# Antibody variants against a bacterial sensory rhodopsin transducer

The target was a bacterial sensory rhodopsin transducer. Its binding site spanned several strands, their adjoining loops and a short helix.

Target sequence: MIEREEMNMNGNKSWFIVDGYRPPVEKGGADDYVGHECIMVLNCNDEDAHVEIDVYFADREPVLGLPLTVPARRVKAFRTNDQTVFGELELGIGRQYSLNIRSDVDVVVQYGRLDINQDNMAYMATLGYPG

Starting antibody Fv: VH: EVQLVQSGAEVKKPGESLKISCKGSGYDGYVYLIGWVRQMPGKGLEWMGDILVNVNKITYSEKFKVQVTISADKSISTAYLQWSSLKASDTAMYYCARRPGPFRFRDGDDKEYWGQGTLVTVSS VL: DIVMTQTPLSLSVTPGQPASISCRSSQSSSDSRYTPYRHWYLQKPGQSPQLLIYKASNRASGVPDRFSGSGSGTDFTLKISRVEAEDVGVYYCSQHIDQLLTFGQGTKVEIK

Predicted starting complex, target first:
Amino acid sequence: MIEREEMNMNGNKSWFIVDGYRPPVEKGGADDYVGHECIMVLNCNDEDAHVEIDVYFADREPVLGLPLTVPARRVKAFRTNDQTVFGELELGIGRQYSLNIRSDVDVVVQYGRLDINQDNMAYMATLGYPG
Amino acid sequence: EVQLVQSGAEVKKPGESLKISCKGSGYDGYVYLIGWVRQMPGKGLEWMGDILVNVNKITYSEKFKVQVTISADKSISTAYLQWSSLKASDTAMYYCARRPGPFRFRDGDDKEYWGQGTLVTVSS
Amino acid sequence: DIVMTQTPLSLSVTPGQPASISCRSSQSSSDSRYTPYRHWYLQKPGQSPQLLIYKASNRASGVPDRFSGSGSGTDFTLKISRVEAEDVGVYYCSQHIDQLLTFGQGTKVEIK
């Protein structure tokens, strides 16, 4: 990291997750392992982060402005099938989509995906691309 | 310009069902809220609940959560307020309102549209 | 449950004189982690409500500059610097917390 002032210490107001993909919900190993995605929004500020989520698809019109609140000094984690965030919006199992996640205060956004379609489960996580 | 047109006045008896509507213009790509507001005769405004029409996400006032059903049909840009069994105390004016979103932090987020109201009268 | 209390409930104002309406939220501020959004509405006689002030102090499009909003914590105020005949009606405060909305009981403003 080169400059603290450029990072604003608490993250950014715009984040992109380009390679969203709902893995198939096939039975994996023991217990409750199923394919899923998790998005995390970290709010280090002393005030609420008011967040809007834009969802982009390859083959249809986007859905823009889905609301989410992350309370002051908290993290919020949600799966991409969480109806409290997405309502009845269907992202489609096995289909790709992208997100723009915008906030009125600086936050940090991370995306993770667990894929269990093979005997060797695969987990990946990445920070969003800051705008 | 967005305009909200509500269904016409209703005169009903206790125990009857009712579904009133609020039709708006088409969408611009952004989710929007349609909210329902009750005003009893000579009384103030009471928020009943909102629906994010594009994704059918409903938030109810705790007071009204079990009294009414809010729904929408996004293909015709229409939201609904529904009772399964009306009571005389449901006699009121019902407004719908379209709001751009709960946080209002985008440019132009001062735009809010209200329907003309639907008078519901429930009497024997 | 949050109660929004407006004072006064009724105002009778000489034209050209100022008016002030206060609104208080019952929500405790000692442990609040949510920033409420606060608005003011006017319902003129026989009309639907209309937005006057949003997010405490921003005038909605087309609202005259004689209207102003202010406040912090649980208390906020609408002021009209010079009341005119067209300003008659019932004024409501409102508050949004986490997508839940509450209205105050209303303040009727009349011209003497």
């Amino acid at each position: 990291m080169i400059e603290r002032e450029e990072m604003n210490m608490n993250g950014n107001k715009s984040w992109f997750i380009v390679d969203g993909y709902r893995p198939p919900v096939e039975k994996g190993g023991a217990d409750d392992y199923v394919g899923h995605e998790c998005i995390m929004v970290l709010n280090c500020n002393d005030e609420d982060a008011h967040v809007e989520i834009d969802v982009y698809f390859a083959d249809r019109e986007p859905v823009l402005g889905l609301p989410l609140t992350v309370p002051a000094r908290r993290v919020k984690a949600f799966r991409t099938n969480d109806q409290t965030v997405f309502g009845e919006l269907e992202l489609g199992i096995g289909r790709q989509y992208s997100l723009n996640i915008r906030s009125d205060v600086d936050v940090v956004v991370q995306y993770g995906r667990l894929d269990i379609n093979q005997d060797n489960m695969a987990y990946m996580a990445t920070l969003g691309y800051p705008g | 310009e967005v305009q909200l047109v509500q269904s016409g006045a209703e005169v009903k008896k206790p125990g009857e069902s009712l579904k009133i509507s609020c039709k708006g213009s088409g969408y611009d790509g952004y989710v929007y809220l349609i909210g329902w507001v009750r005003q009893m005769p000579g009384k103030g405004l009471e928020w009943m609940g909102d629906i994010l029409v594009n994704v059918n996400k409903i938030t109810y006032s705790e007071k009204f959560k079990v009294q009414v059903t809010i729904s929408a049909d996004k293909s015709i840009s229409t939201a609904y307020l529904q009772w399964s069994s009306l009571k005389a105390s449901d006699t009121a004016m019902y407004y719908c309102a379209r709001r751009p979103g709960p946080f209002r932090f985008r440019d132009g987020d001062d735009k809010e549209y209200w329907g003309q109201g639907t008078l519901v009268t429930v009497s024997s | 449950d949050i109660v929004m209390t407006q004072t006064p409930l009724s105002l009778s104002v000489t034209p050209g004189q100022p008016a002030s309406i206060s609104c208080r939220s019952s929500q405790s501020s000692s442990d609040s982690r949510y920033t409420p959004y606060r608005h003011w509405y006017l319902q003129k006689p026989g009309q639907s409500p209309q937005l006057l002030i949003y997010k405490a102090s921003n005038r909605a499009s087309g609202v005259p500059d004689r209207f102003s909003g202010s406040g912090s914590g649980t208390d906020f105020t609408l002021k009209i610097s010079r009341v005119e005949a067209e300003d008659v009606g019932v004024y409501y405060c409102s508050q949004h917390i986490d997508q839940l909305l509450t209205f105050g009981q209303g303040t009727k403003v009349e011209i003497k």

All structures and outcomes were computed rather than measured, with changes in binding taken from how a structure prediction model rated each interface. Residues are numbered sequentially along each chain, not by an antibody scheme.

## The heavy-chain CDR-H2 and CDR-H1 loops

Heavy-chain V55D sent computed binding far below that of the starting design. In CDR-H2, the valine had rested against target L66 and shared a backbone hydrogen bond with target E88. The variant could not be placed reliably on the target, plausibly because a charged carboxylate is costly to bury beside leucine.

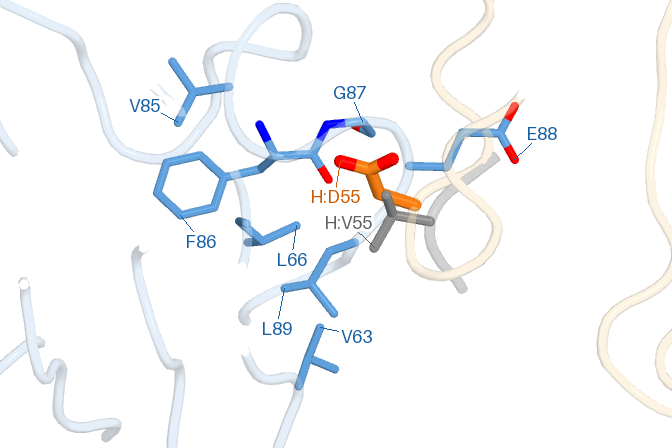
Heavy-chain V55D laid onto the earlier pose near target L66, E88 and L89, with the old side chain gray, the new one orange and target residues blue. The close-ups each come from a single predicted structure, whose polar contacts are dashed; a bond that most other predictions lack is treated as absent in the text.

Heavy-chain Y30F left predicted binding essentially unchanged. Either ring at this CDR-H1 position lay against target L64, suggesting that the hydroxyl added little. The starting design remained the current lead.

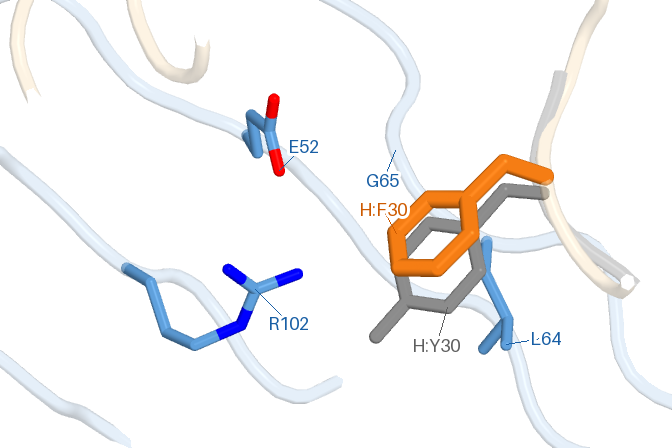
Heavy-chain Y30F with target L64 and G65.

## CDR-H3 and the light-chain CDR-L1 loop

The CDR-H3 variant heavy-chain F103Y/R106Y came out level in the prediction and was not kept. Y103 retained the phenylalanine's contacts with target H50, P67 and L68 and added a hydrogen bond to target T69. Heavy-chain R106 had lacked a steady partner, and its replacement only grazed target H50. Light-chain R33 and Y34 also gained contacts with target P71 and K76, respectively, without evident net benefit.

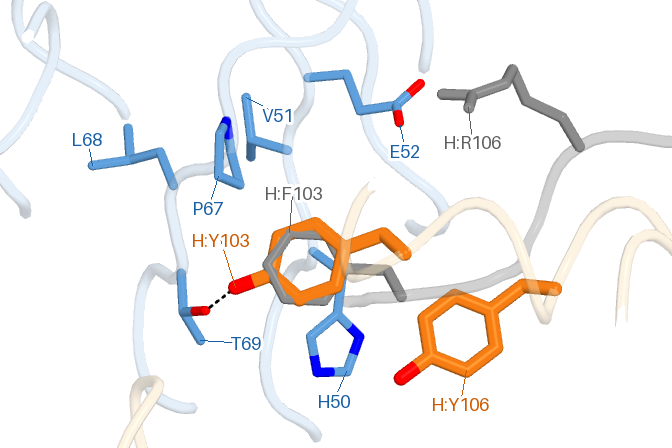
Heavy-chain F103Y/R106Y with target H50, P67, L68 and T69.

With light-chain T35L, computed binding stayed about the same. The CDR-L1 threonine had brushed target D48 and H50, whereas leucine leaned on target E47. A nonpolar side chain probably gained little against an acidic loop, and threonine was retained.

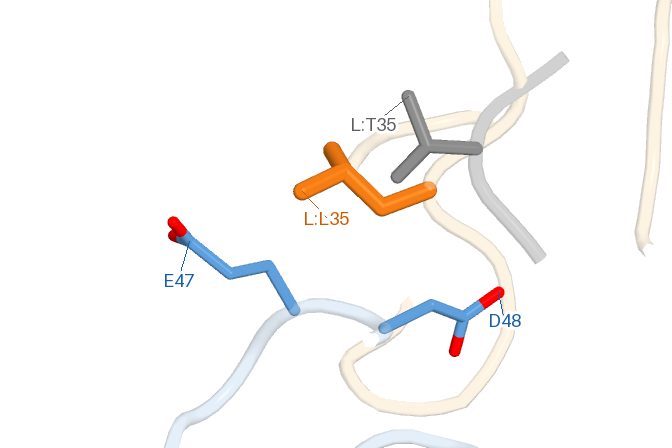
Light-chain T35L beside target E47 and D48.

Light-chain Y37N was neither a better nor a poorer predicted binder, so tyrosine stayed. The shorter asparagine gave up the ring's packing and hydrogen bond with target H50. Either these mattered little, or a new hydrogen bond from heavy-chain Y27 to the backbone of target P62 offset their loss.

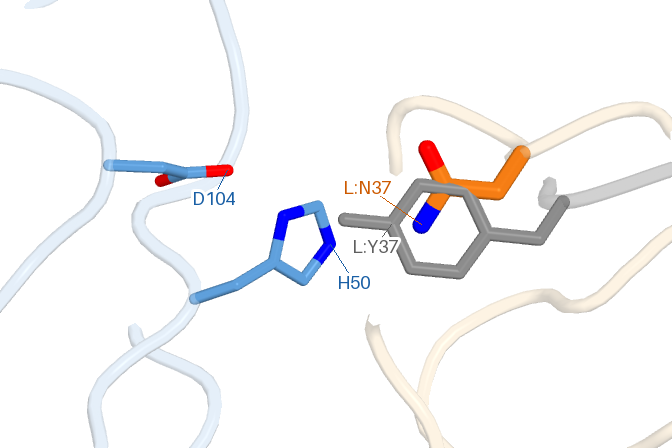
Light-chain Y37N with target H50 and D104.

## Heavy-chain loops along the target's helix and strands

Heavy-chain K57R raised computed binding and became the current lead. The CDR-H2 lysine had only skimmed target Q83, T84 and G87. Arginine settled against target P67, T84, V85 and G87 and hydrogen-bonded to the backbone of the first three. Since both residues are positive, the gain likely came from the broad guanidinium group, which can engage several carbonyls at once.

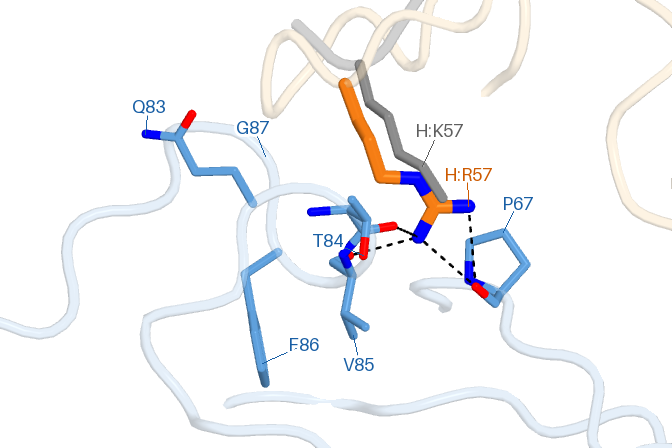
Heavy-chain K57R among target P67, T84, V85 and G87.

Heavy-chain F105L made no appreciable difference to predicted binding and was set aside. Leucine at this CDR-H3 position contacted target E52 and D104, where phenylalanine had hardly reached D104. Nonpolar contact with two acidic residues presumably offered little.

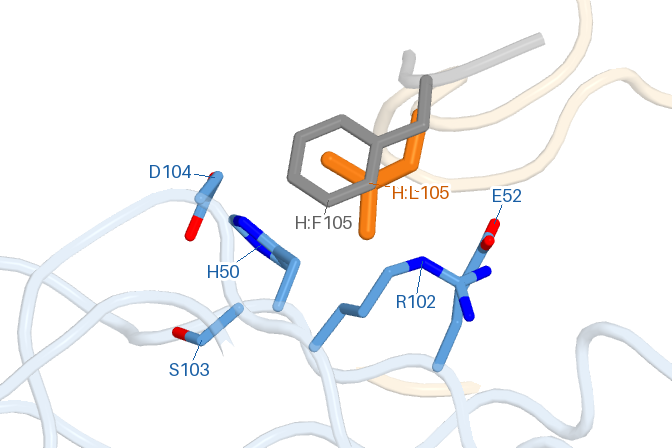
Heavy-chain F105L near target E52 and D104.

Heavy-chain N56S came out ahead in the prediction and joined R57 in the current lead. Serine stayed against target E88 but lacked the hydrogen bond that the CDR-H2 asparagine had made to it. The contacts did not explain the improvement.

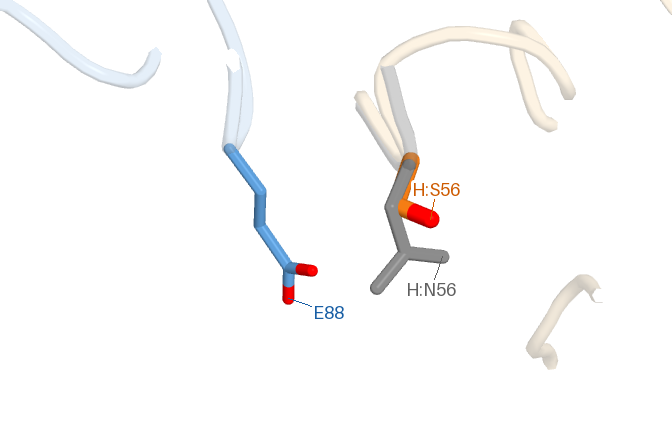
Heavy-chain N56S beside target E88.

For heavy-chain G29Q, computed binding held roughly steady, and the replacement was dropped. The CDR-H1 glycine had made only marginal contact with target L64. Glutamine formed a backbone hydrogen bond with that residue, touched target P62 and hydrogen-bonded to target E61. These polar bonds may merely have replaced bonds to water.

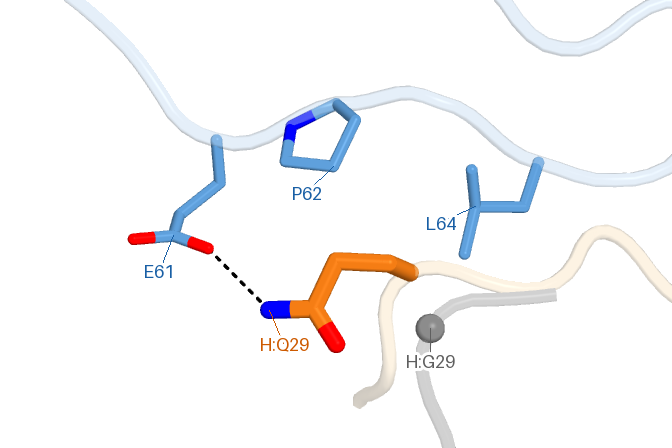
Heavy-chain G29Q with target E61, P62 and L64.

Heavy-chain G29K/F105L was predicted to stabilize the complex, and both replacements were carried forward. K29 lay against target L64. In the preceding lead, F105 had come to rest on target R102, S103 and D104, but L105 had no consistent partner. Nearby, heavy-chain F103 gained contact with target R102, and heavy-chain R106 formed a salt bridge with target E47. Less favorably, heavy-chain R104 approached the like-charged target R102, and heavy-chain Y30 lost contact with target G65. A rearranged CDR-H3 may have helped, but neither replacement could be credited alone: G29K was never isolated, and F105L had been neutral in an earlier background.

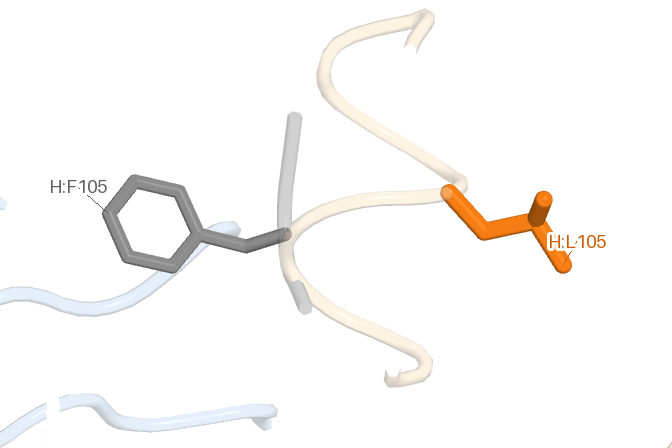
Heavy-chain F105L, with the old binder laid onto the new pose and no target residue close enough to draw.

## Aromatic and charged positions around the site

Light-chain Y34H was a poorer predicted binder than the current lead. The CDR-L1 tyrosine had covered target T69 and P71 and hydrogen-bonded to target K76. Histidine, probably too short to span these residues, only brushed target D48. Heavy-chain P102 and F103 also shifted toward target P67.

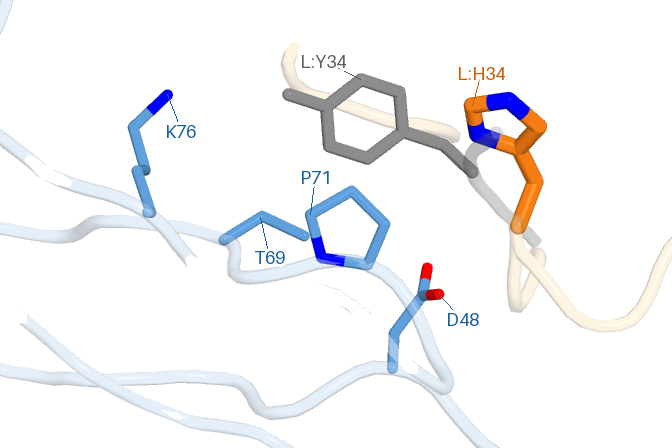
Light-chain Y34H with target D48, T69, P71 and K76.

Computed binding went down with heavy-chain R106Y. In the current lead, this arginine formed salt bridges with target E47 and D104, whereas neutral tyrosine held no lasting contact. Heavy-chain P102 and F103 lost packing as well. The same replacement had been tolerated alongside F103Y when the arginine had no partner, suggesting that its value depended on how the loop sat.

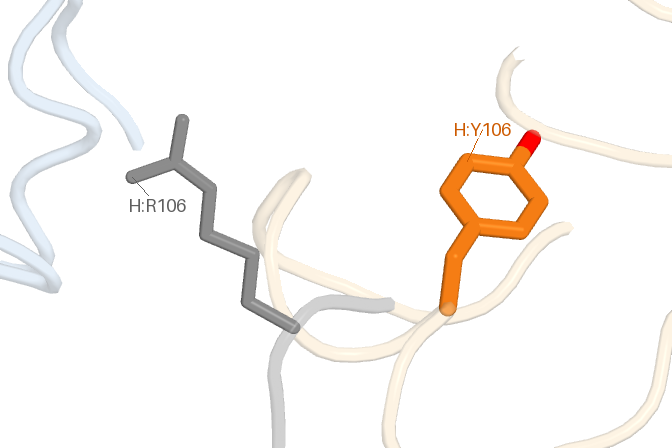
Heavy-chain R106Y, with the old binder laid onto the new pose and no target residue within drawing range.

Heavy-chain Y30F/R57Y was expected to be a much weaker binder. No dependable pose emerged to compare with the contacts of Y30 at target L64 or of R57 at the backbone of target P67 and V85. Because Y30F alone had been neutral earlier, the likelier cause was R57Y, whose bulky ring cannot reproduce arginine's hydrogen bonding.

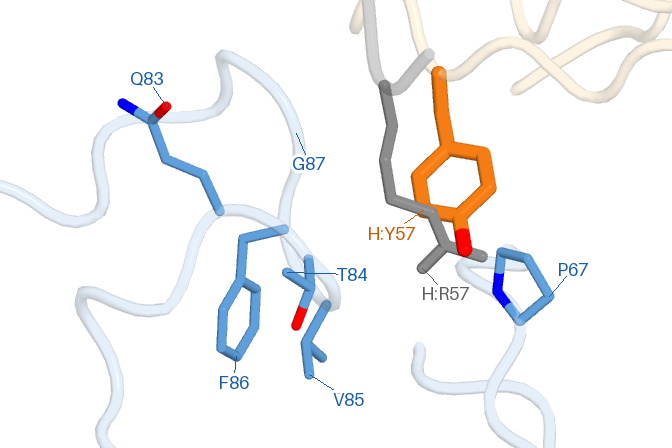
Heavy-chain R57Y with target P67, T84, V85 and G87.

Heavy-chain L52W/R104K came out behind in the prediction. In CDR-H2, tryptophan sat on target P67 as leucine had. In CDR-H3, lysine lost the arginine's salt bridge with target E52, along with its proximity to target R102. Heavy-chain R106 switched from target E47 to E52, and heavy-chain F103 left target R102 and S103. The disturbed CDR-H3 contacts offered a plausible explanation, although neither replacement was tested separately.

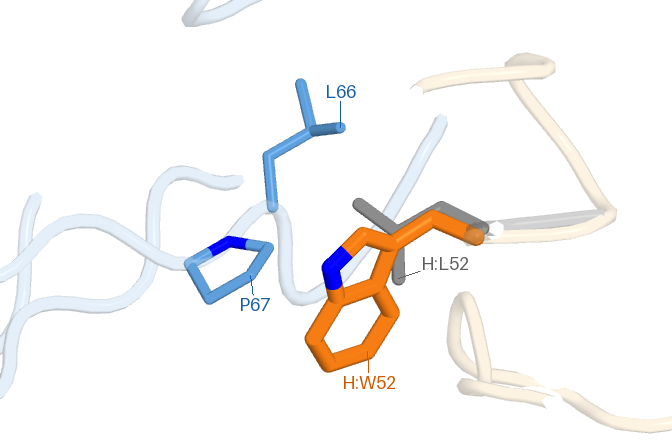
Heavy-chain L52W beside target L66 and P67.

Heavy-chain R106T was predicted to destabilize the complex. The short, uncharged threonine lost the salt bridges to target E47 and D104, and heavy-chain R104 parted from target E52. New contacts from heavy-chain V31 and V55 to target L64 and F86 apparently did not compensate. As with tyrosine, the result pointed to a preference for a long, positive side chain here.

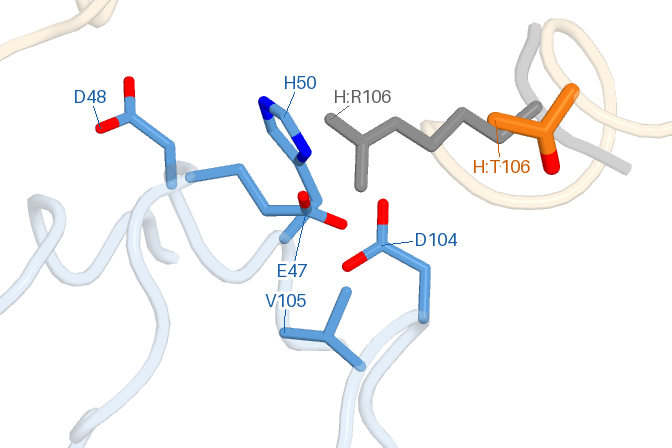
Heavy-chain R106T with target E47, D48 and D104.

With heavy-chain R57M, computed binding fell sharply. Methionine still lay against target T84, V85 and G87, but it lost contact with target P67 and could not hydrogen-bond to the backbone as arginine had. Heavy-chain P102 and F103 moved toward target P67. Packing alone therefore seemed insufficient at this position.

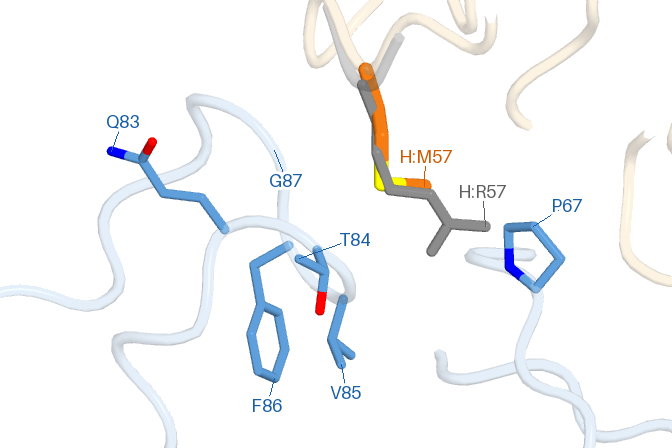
Heavy-chain R57M among target P67, T84, V85 and G87.

## The interface as a whole

The best design carried heavy-chain G29K/N56S/K57R/F105L with an unchanged light chain. It was a far better predicted binder than the start, and its interface was modelled with confidence.

Final sequence: VH: EVQLVQSGAEVKKPGESLKISCKGSGYDKYVYLIGWVRQMPGKGLEWMGDILVNVSRITYSEKFKVQVTISADKSISTAYLQWSSLKASDTAMYYCARRPGPFRLRDGDDKEYWGQGTLVTVSS VL: DIVMTQTPLSLSVTPGQPASISCRSSQSSSDSRYTPYRHWYLQKPGQSPQLLIYKASNRASGVPDRFSGSGSGTDFTLKISRVEAEDVGVYYCSQHIDQLLTFGQGTKVEIK

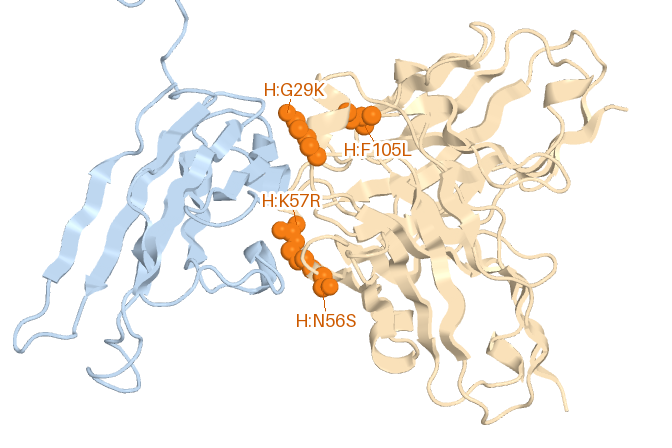
The final complex, with the target pale blue, the binder pale orange and side chains that differ from the start as orange spheres.

The predictions favored a binder anchored through CDR-H2: nonpolar valine at heavy-chain 55 against target L66, serine over asparagine at heavy-chain 56, and arginine at heavy-chain 57 bonding to the target backbone. In the final arrangement they also favored arginine at heavy-chain 106 for target E47 and D104, and tyrosine at light-chain 34 reaching target K76. Heavy-chain K29 with L105, and L52 with R104, were supported only as pairs. Heavy-chain 30 and light-chain 35 and 37 tolerated the single replacements tried.

The predictions disfavored aspartate at heavy-chain 55, a smaller ring at light-chain 34, and uncharged replacements for the engaged arginines at heavy-chain 57 and 106. Added contacts alone did not reliably raise computed binding.